Substitutions in a nanobody modelled against an Acinetobacter towneri DUF551 domain-containing protein

Target, DUF551 domain-containing protein: MTDIHKEIDSLKAKSGYSGKPQQWQYGFDLACRELDKSKTVQGWISVDDNLPETEPNTVGVVCVVVCSLGNVYRARYTHDVDVGVDTKYWSEFAVNYNGKEYEHYEINAKITHWMPLPEPPTKECG

Starting nanobody (numbered sequentially along the chain): QVQLQESGGGLVQAGGSLRLSCAASGTIVSGNRMGWYRQAPGKERELVAGIYPKGITGYADSVKGRFTISRDNAKNTVYLQMNSLKPEDTAVYYCAVRLIIDDEDLYLYYYWGQGTQVTVSS

The two are predicted to dock like this:
């Protein structure tokens, strides 16, 4: 249970929710659903609490991460299973091409939090 | 696009040692899974040793304690030190790098060297 749900319950109690007209209650409930959706989509997950699920020996799972230095960027959570190896680690999103050759560096900073990559915004007007 | 060049193979008597090198084009050794594979005649290619980000290494049971994989990130090179060689180690040894390519979708792609022959005589 997230802190937002406890906060919503507290606001219901303080506002006198049960004594309000149905239209007020509906508006309140709708606002709470939108807050819950927003927090769930944008909430940071500590690596100490949970890590992304990923299939072994695949591209892994692309996430938005934050490191101990405060930088925010895309990274992949990778699971490699080979002879004598079963290891999971954060990697740069993909190999980078610098105009002459490929580059891909080890992530040295400690990743502290992650969240799923958000869905791109919709740009259509119809 | 990626070039991997193995060197250091040859003929050696049982009990001897060889050091294989794999020089990579581009700065790709530190951040990617690198591996040494071998293929003997009539056999499938097998992973012998791998090195992963953060210096994690792994070995096939048949070579544990005798082979050591390492890397020099400044030289963009991976090594395989092979000690106490046995005739059953005879094979073509390949270096490979696994890259994550972003081309419309993300996918794994392996680049392979041309291989270097290791022959261990009894």
């Amino acid at each position: 249970m997230t802190d937002i749900h406890k906060e919503i319950d507290s606001l219901k109690a303080k506002s006198g929710y049960s004594g309000k007209p149905q239209q007020w209650q509906y508006g309140f409930d709708l606002a709470c659903r939108e807050l819950d959706k927003s927090k769930t989509v944008q909430g940071w997950i500590s690596v100490d609490d949970n890590l992304p699920e990923t299939e072994p020996n695949t591209v892994g799972v692309v996430c938005v991460v934050v490191c101990s230095l405060g930088n925010v960027y895309r990274a992949r959570y990778t699971h490699d299973v080979d002879v004598g190896v079963d290891t999971k680690y954060w990697s740069e999103f993909a190999v980078n091409y610098n105009g002459k050759e490929y580059e891909h560096y080890e992530i040295n900073a400690k990743i502290t939090h992650w969240m799923p990559l958000p869905e791109p915004p919709t740009k259509e007007c119809g | 696009q990626v070039q991997l060049q193995e060197s250091g193979g040859g003929l050696v008597q049982a009990g001897g040692s060889l050091r294989l090198s794999c020089a990579a084009s581009g700065t790709i050794v530190s951040g990617n899974r690198m591996g040494w594979y071998r293929q003997a005649p009539g056999k499938e290619r097998e992973l012998v040793a791998g090195i992963y980000p953060k210096g994690i290494t792994g070995y096939a049971d048949s070579v544990k304690g005798r082979f050591t994989i390492s890397r020099d990130n400044a030289k963009n090179t991976v090594y395989l030190q092979m000690n106490s060689l046995k005739p059953e180690d005879t094979a073509v040894y390949y270096c490979a790098v696994r890259l994550i390519i972003d081309d419309e979708d993300l996918y794994l792609y392996y680049y392979w060297g041309q291989g270097t022959q290791v022959t261990v005589s009894s």

All structures and binding outcomes below were predicted computationally, and none was measured in an assay.

Variant 1. G58Y/D102V changed the starting nanobody, the first parent, at Gly58 in CDR2, which grazed target residues 83–85, and Asp102 in CDR3, which lay against target Phe93. It was predicted to come out far behind the parent. No reliable pose emerged, so added bulk at 58 and lost charge at 102 could not be told apart as causes.

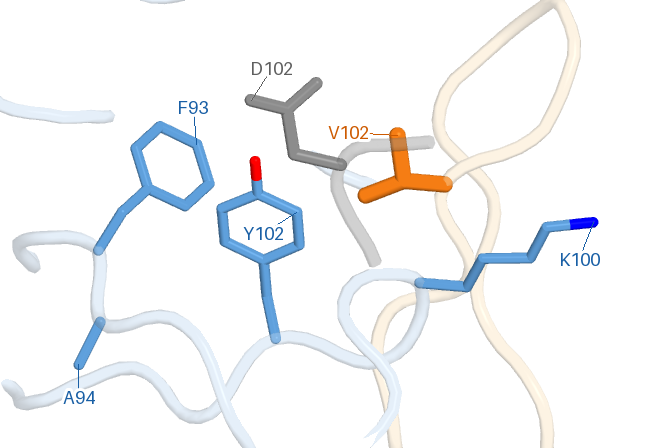
D102V near target Phe93, Ala94, Lys100 and Tyr102, with the old side chain gray, the new one orange and target residues blue. Each close-up shows one of several predicted models, with close polar atoms joined by dashes; some don't hold up in repeat predictions, and the text doesn't count them.

Variant 2. I28T/K54P replaced CDR1 Ile28, which contacted target Tyr102 and Glu103, and CDR2 Lys54, which formed a salt bridge with target Glu106. The pair was computed to be affinity-enhancing and became the parent. In a shifted pose, Thr28 made a backbone hydrogen bond to target Glu103, Pro54 rested on target Tyr89, and binder Ile100 gained a backbone pairing with target Tyr102. These gains may have outweighed the lost salt bridge, although neither mutation was isolated.

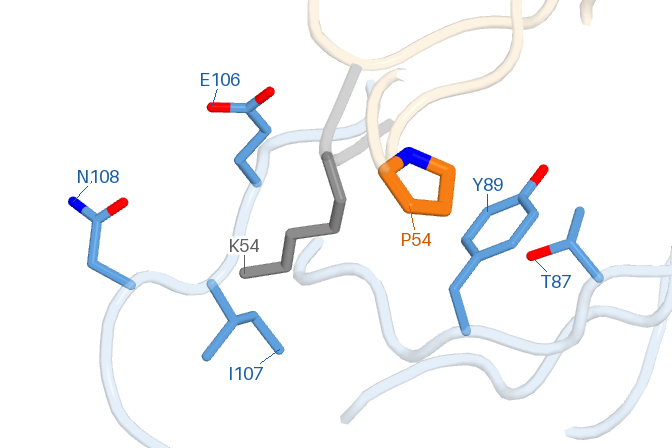
K54P beside target Thr87, Tyr89 and Glu106.

Variant 3. S30G/Y59R altered CDR1 Ser30 and CDR2 Tyr59, which only skimmed target Glu106 and Val83, respectively. The variant was predicted to associate about as readily as the parent and was not kept. Both new residues remained peripheral, probably explaining the tolerance.

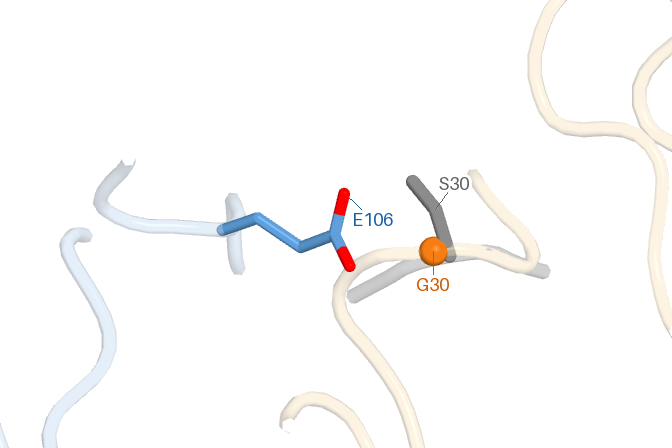
S30G near target Glu106.

Variant 4. N32T/I100R changed CDR1 Asn32, at the edge of target Glu103 and His104, and CDR3 Ile100, seated against target Val59, Arg76, Tyr102 and His104. The predicted verdict for binding was severe impairment. The complex could not be modelled with confidence. Placing a long cation beside target Arg76 was a plausible cause, but Thr32 may have contributed.

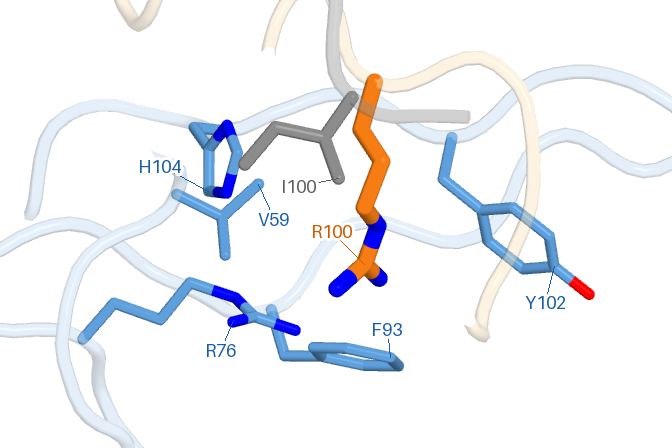
I100R among target Val59, Arg76, Tyr102 and His104.

Variant 5. L99F/Y107I exchanged two CDR3 residues, Leu99 and Tyr107, that lightly touched target Tyr102 and Val59, respectively. It was expected to finish well behind the parent. No dependable pose was found, and the sparse original contacts did not explain the loss.

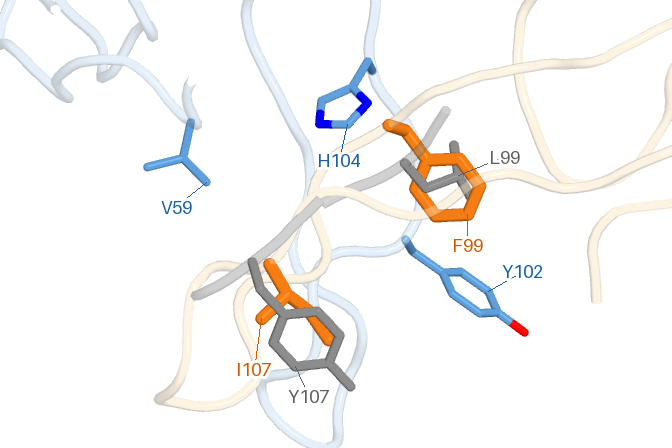
L99F/Y107I near target Val59, Tyr102 and His104.

Variant 6. Y52I/P54Q acted on CDR2, where Tyr52 covered target Asp80, Asp82, Val85 and Thr87 and hydrogen-bonded to Asp82, while Pro54 met target Tyr89. The pair was computed to be strongly affinity-reducing. Its placement on the target was uncertain. Losing the tyrosine's ring and hydroxyl along with the proline's rigidity may have unsettled the loop.

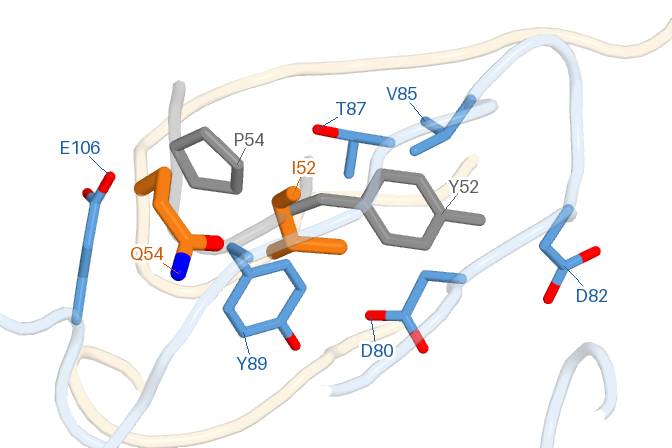
Y52I/P54Q facing target Asp80, Asp82, Val85, Thr87 and Tyr89.

Variant 7. P54D/L106V replaced binder Pro54, on target Tyr89, and CDR3 Leu106, on target Val59 and Tyr102. The variant was predicted to associate less readily than the parent. Asp54 kept the Tyr89 contact and hydrogen-bonded to target Thr87, but the shorter Val106 reached only Val59. The pose moved and binder Ile100 lost its pairing with target Tyr102, which may have cost more than the new bond returned.

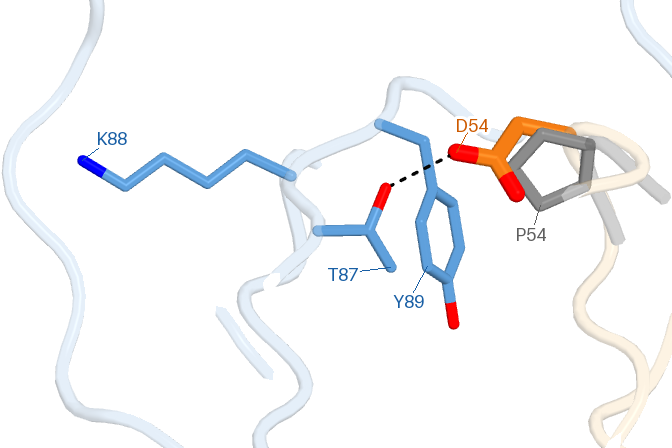
P54D beside target Thr87, Lys88 and Tyr89.

Variant 8. Y59W/I100A changed binder Tyr59, marginally in contact with target Val83, and Ile100, which both packed against and paired with target Tyr102. The computed verdict for binding was impairment. Trp59 found no stable partner, and in an altered pose Ala100 lay against target Arg76 and Phe93 and paired with target Ala94. A methyl group was probably too small to hold CDR3 in its former position.

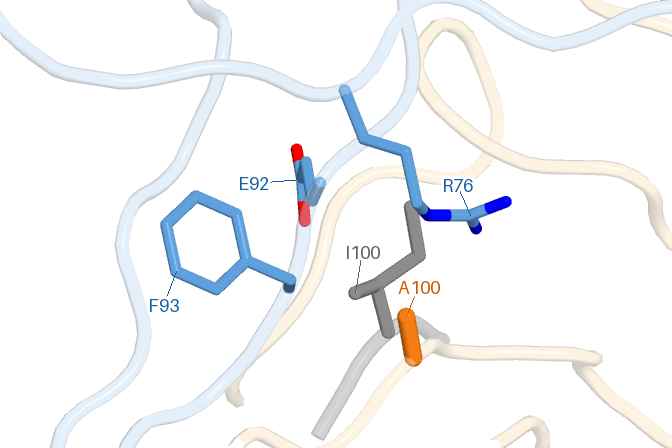
I100A near target Arg76, Glu92 and Phe93, with the old binder laid onto the new pose.

Variant 9. Y59I/I100Q revisited binder Tyr59, near target Val83, and Ile100, against target Val59, Arg76, Tyr102 and His104. It was predicted to fall behind the parent. Ile59 stayed peripheral, while Gln100, in a shifted pose, retained Arg76 and hydrogen-bonded to target Thr78 and Ser91. These polar bonds apparently did not replace the lost hydrophobic packing and backbone pairing.

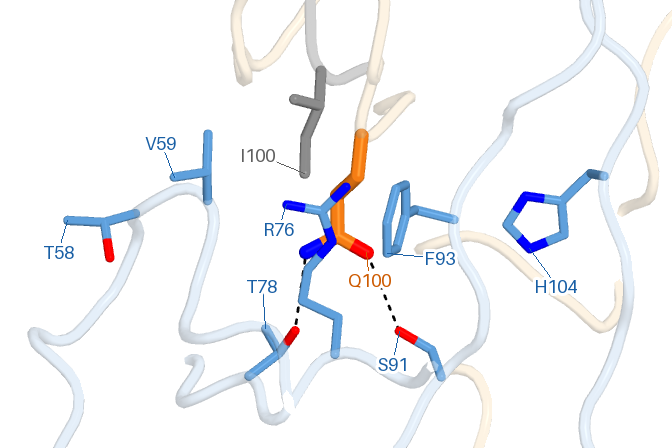
I100Q among target Val59, Arg76, Thr78, Ser91 and His104.

Variant 10. I56T/L99K replaced CDR2 Ile56, which leaned on target Val85, and CDR3 Leu99, which brushed target Tyr102. The pair was computed to be affinity-enhancing and was carried forward as the parent. Thr56 kept the Val85 contact and added a hydrogen bond to target Thr87. Lys99 lay along target Glu101, bonded to the Tyr102 backbone and formed a salt bridge with Glu103. Both residues seemed to match polar partners that the aliphatic side chains had left unused, so the credit could not be divided.

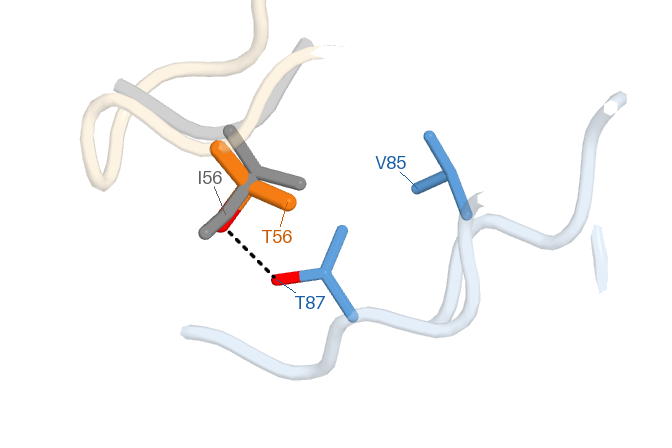
I56T beside target Val85 and Thr87.

Variant 11. G31D/N32D altered CDR1 Gly31, close to target His104, Tyr105 and Glu106, and Asn32, now hydrogen-bonded to target Glu103. The variant was predicted to associate far less readily than the parent. It gave no credible pose, possibly because two new carboxylates faced an already acidic stretch or because the loop needed its glycine.

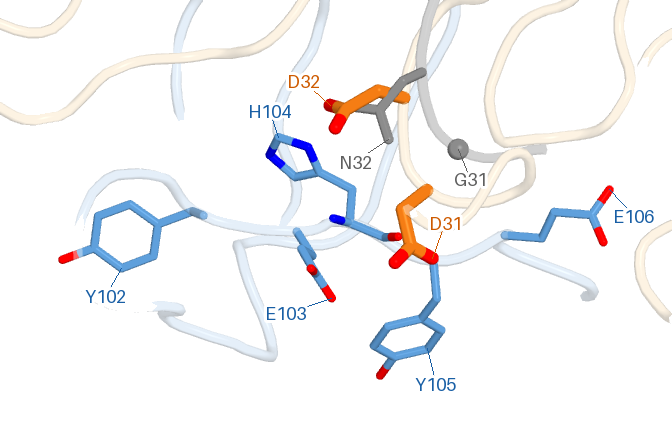
G31D/N32D facing target Glu103, His104, Tyr105 and Glu106.

Variant 12. Y52V/Y59F changed binder Tyr52, hydrogen-bonded to target Asp82 and spanning Asp80, Val85 and Thr87, and binder Tyr59, now backbone-paired with target Val83. The predicted verdict for binding was impairment. Phe59 preserved that pairing, whereas Val52 touched target Asp80, Thr87 and Tyr89 but lost Val85 and the Asp82 bond. Position 52 was therefore the likelier cause.

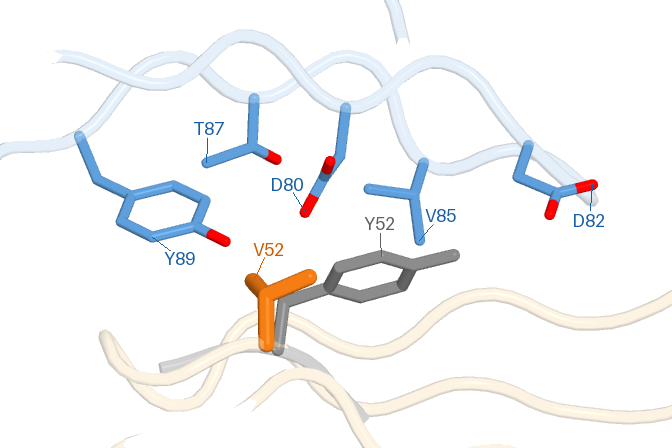
Y52V near target Asp80, Asp82, Val85, Thr87 and Tyr89.

Variant 13. T56Y/I100T replaced binder Thr56, which touched target Val85 and bonded to Thr87, and Ile100, still against target Val59, Arg76, Tyr102 and His104. It was expected to trail the parent. Tyr56 only rested on Thr87, without the hydrogen bond. Thr100 held the backbone pairing with Tyr102 but no longer reached Arg76 or His104. Either loss could have accounted for the result.

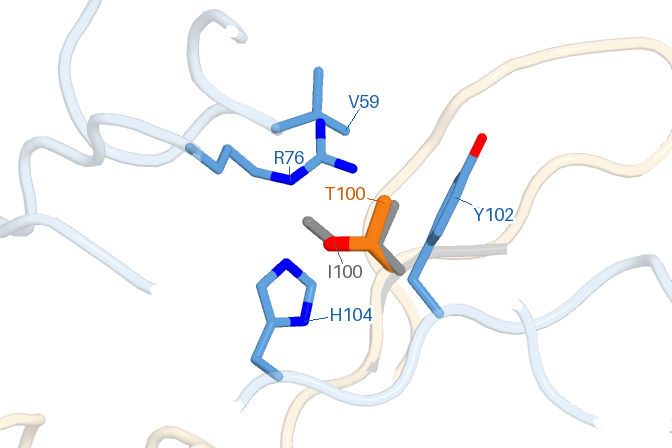
I100T among target Val59, Arg76, Tyr102 and His104.

Variant 14. G31R/I101W enlarged binder Gly31, which skirted target residues 104–106, and CDR3 Ile101, which contacted target Glu101. The pair was computed to be sharply affinity-reducing. Arg31 met target His104 and Tyr105 and Trp101 met target Lys100 and Glu101, but binder Thr28 lost its bond to target Glu103. The added bulk may have disturbed CDR1, though the contacts did not explain so large a drop.

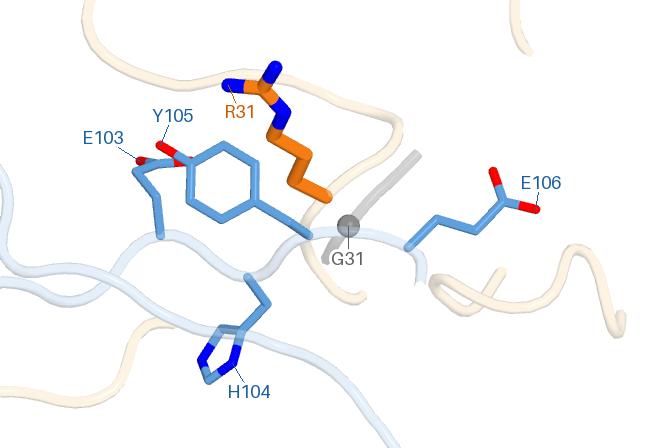
G31R beside target Glu103, His104, Tyr105 and Glu106.

Variant 15. G31D/Y52N changed binder Gly31, bordering target His104, and Tyr52, the hydrogen-bond partner of target Asp82. The variant was predicted to associate much less readily than the parent. Asp31 bonded to target His104 and Asn52 to target Asp80, but the Asp82 bond disappeared, as did that between binder Thr28 and target Glu103. As with arginine, a side chain at 31 may have displaced CDR1, while asparagine was probably too short to stand in for tyrosine.

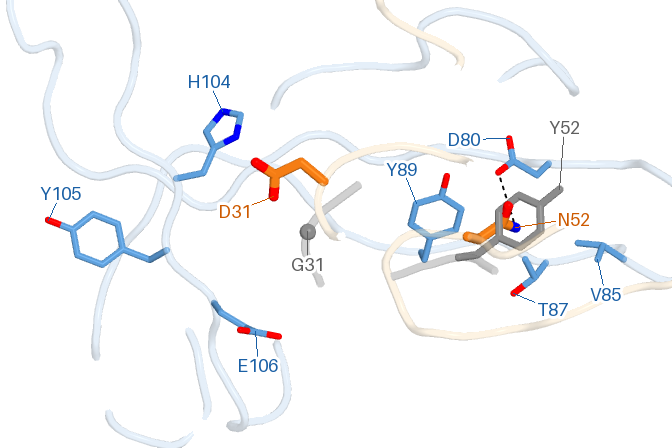
G31D/Y52N near target Asp80, Thr87, Tyr89 and His104.

The best design was variant 10, carrying I28T/K54P/I56T/L99K. It was predicted to bind far better than the starting nanobody, with moderate confidence in the modelled interface.

Final sequence: QVQLQESGGGLVQAGGSLRLSCAASGTTVSGNRMGWYRQAPGKERELVAGIYPPGTTGYADSVKGRFTISRDNAKNTVYLQMNSLKPEDTAVYYCAVRKIIDDEDLYLYYYWGQGTQVTVSS

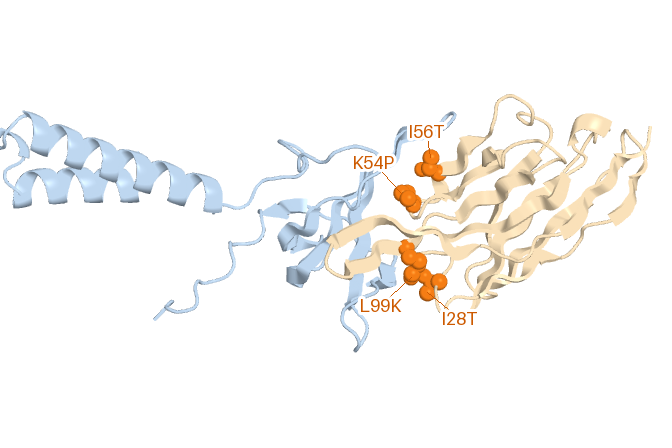
The whole final complex, with the target pale blue, the binder pale orange and side chains that differ from the start as orange spheres.

Because mutations came in pairs, preferences at single positions remained inferences. The predictions favored cations and hydrogen-bond donors facing the target's carboxylates: binder Arg98 at Asp80, Arg33 and Tyr52 at Asp82, and Lys99, Thr27, Thr28 and Asn32 at Glu103. In CDR2 they favored a full tyrosine at 52, prolines at 53 and 54 against target Tyr89, and a small hydroxyl residue at 56 for target Thr87. In CDR3 they favored isoleucine at 100, backbone-paired with target Tyr102, and leucines at 106 and 108 over target Val59. Binder positions 30 and 59 appeared more permissive. The models argued against any side chain tried at binder position 31, added acid in CDR1, shorter residues at 52, and small, polar or charged replacements for Ile100.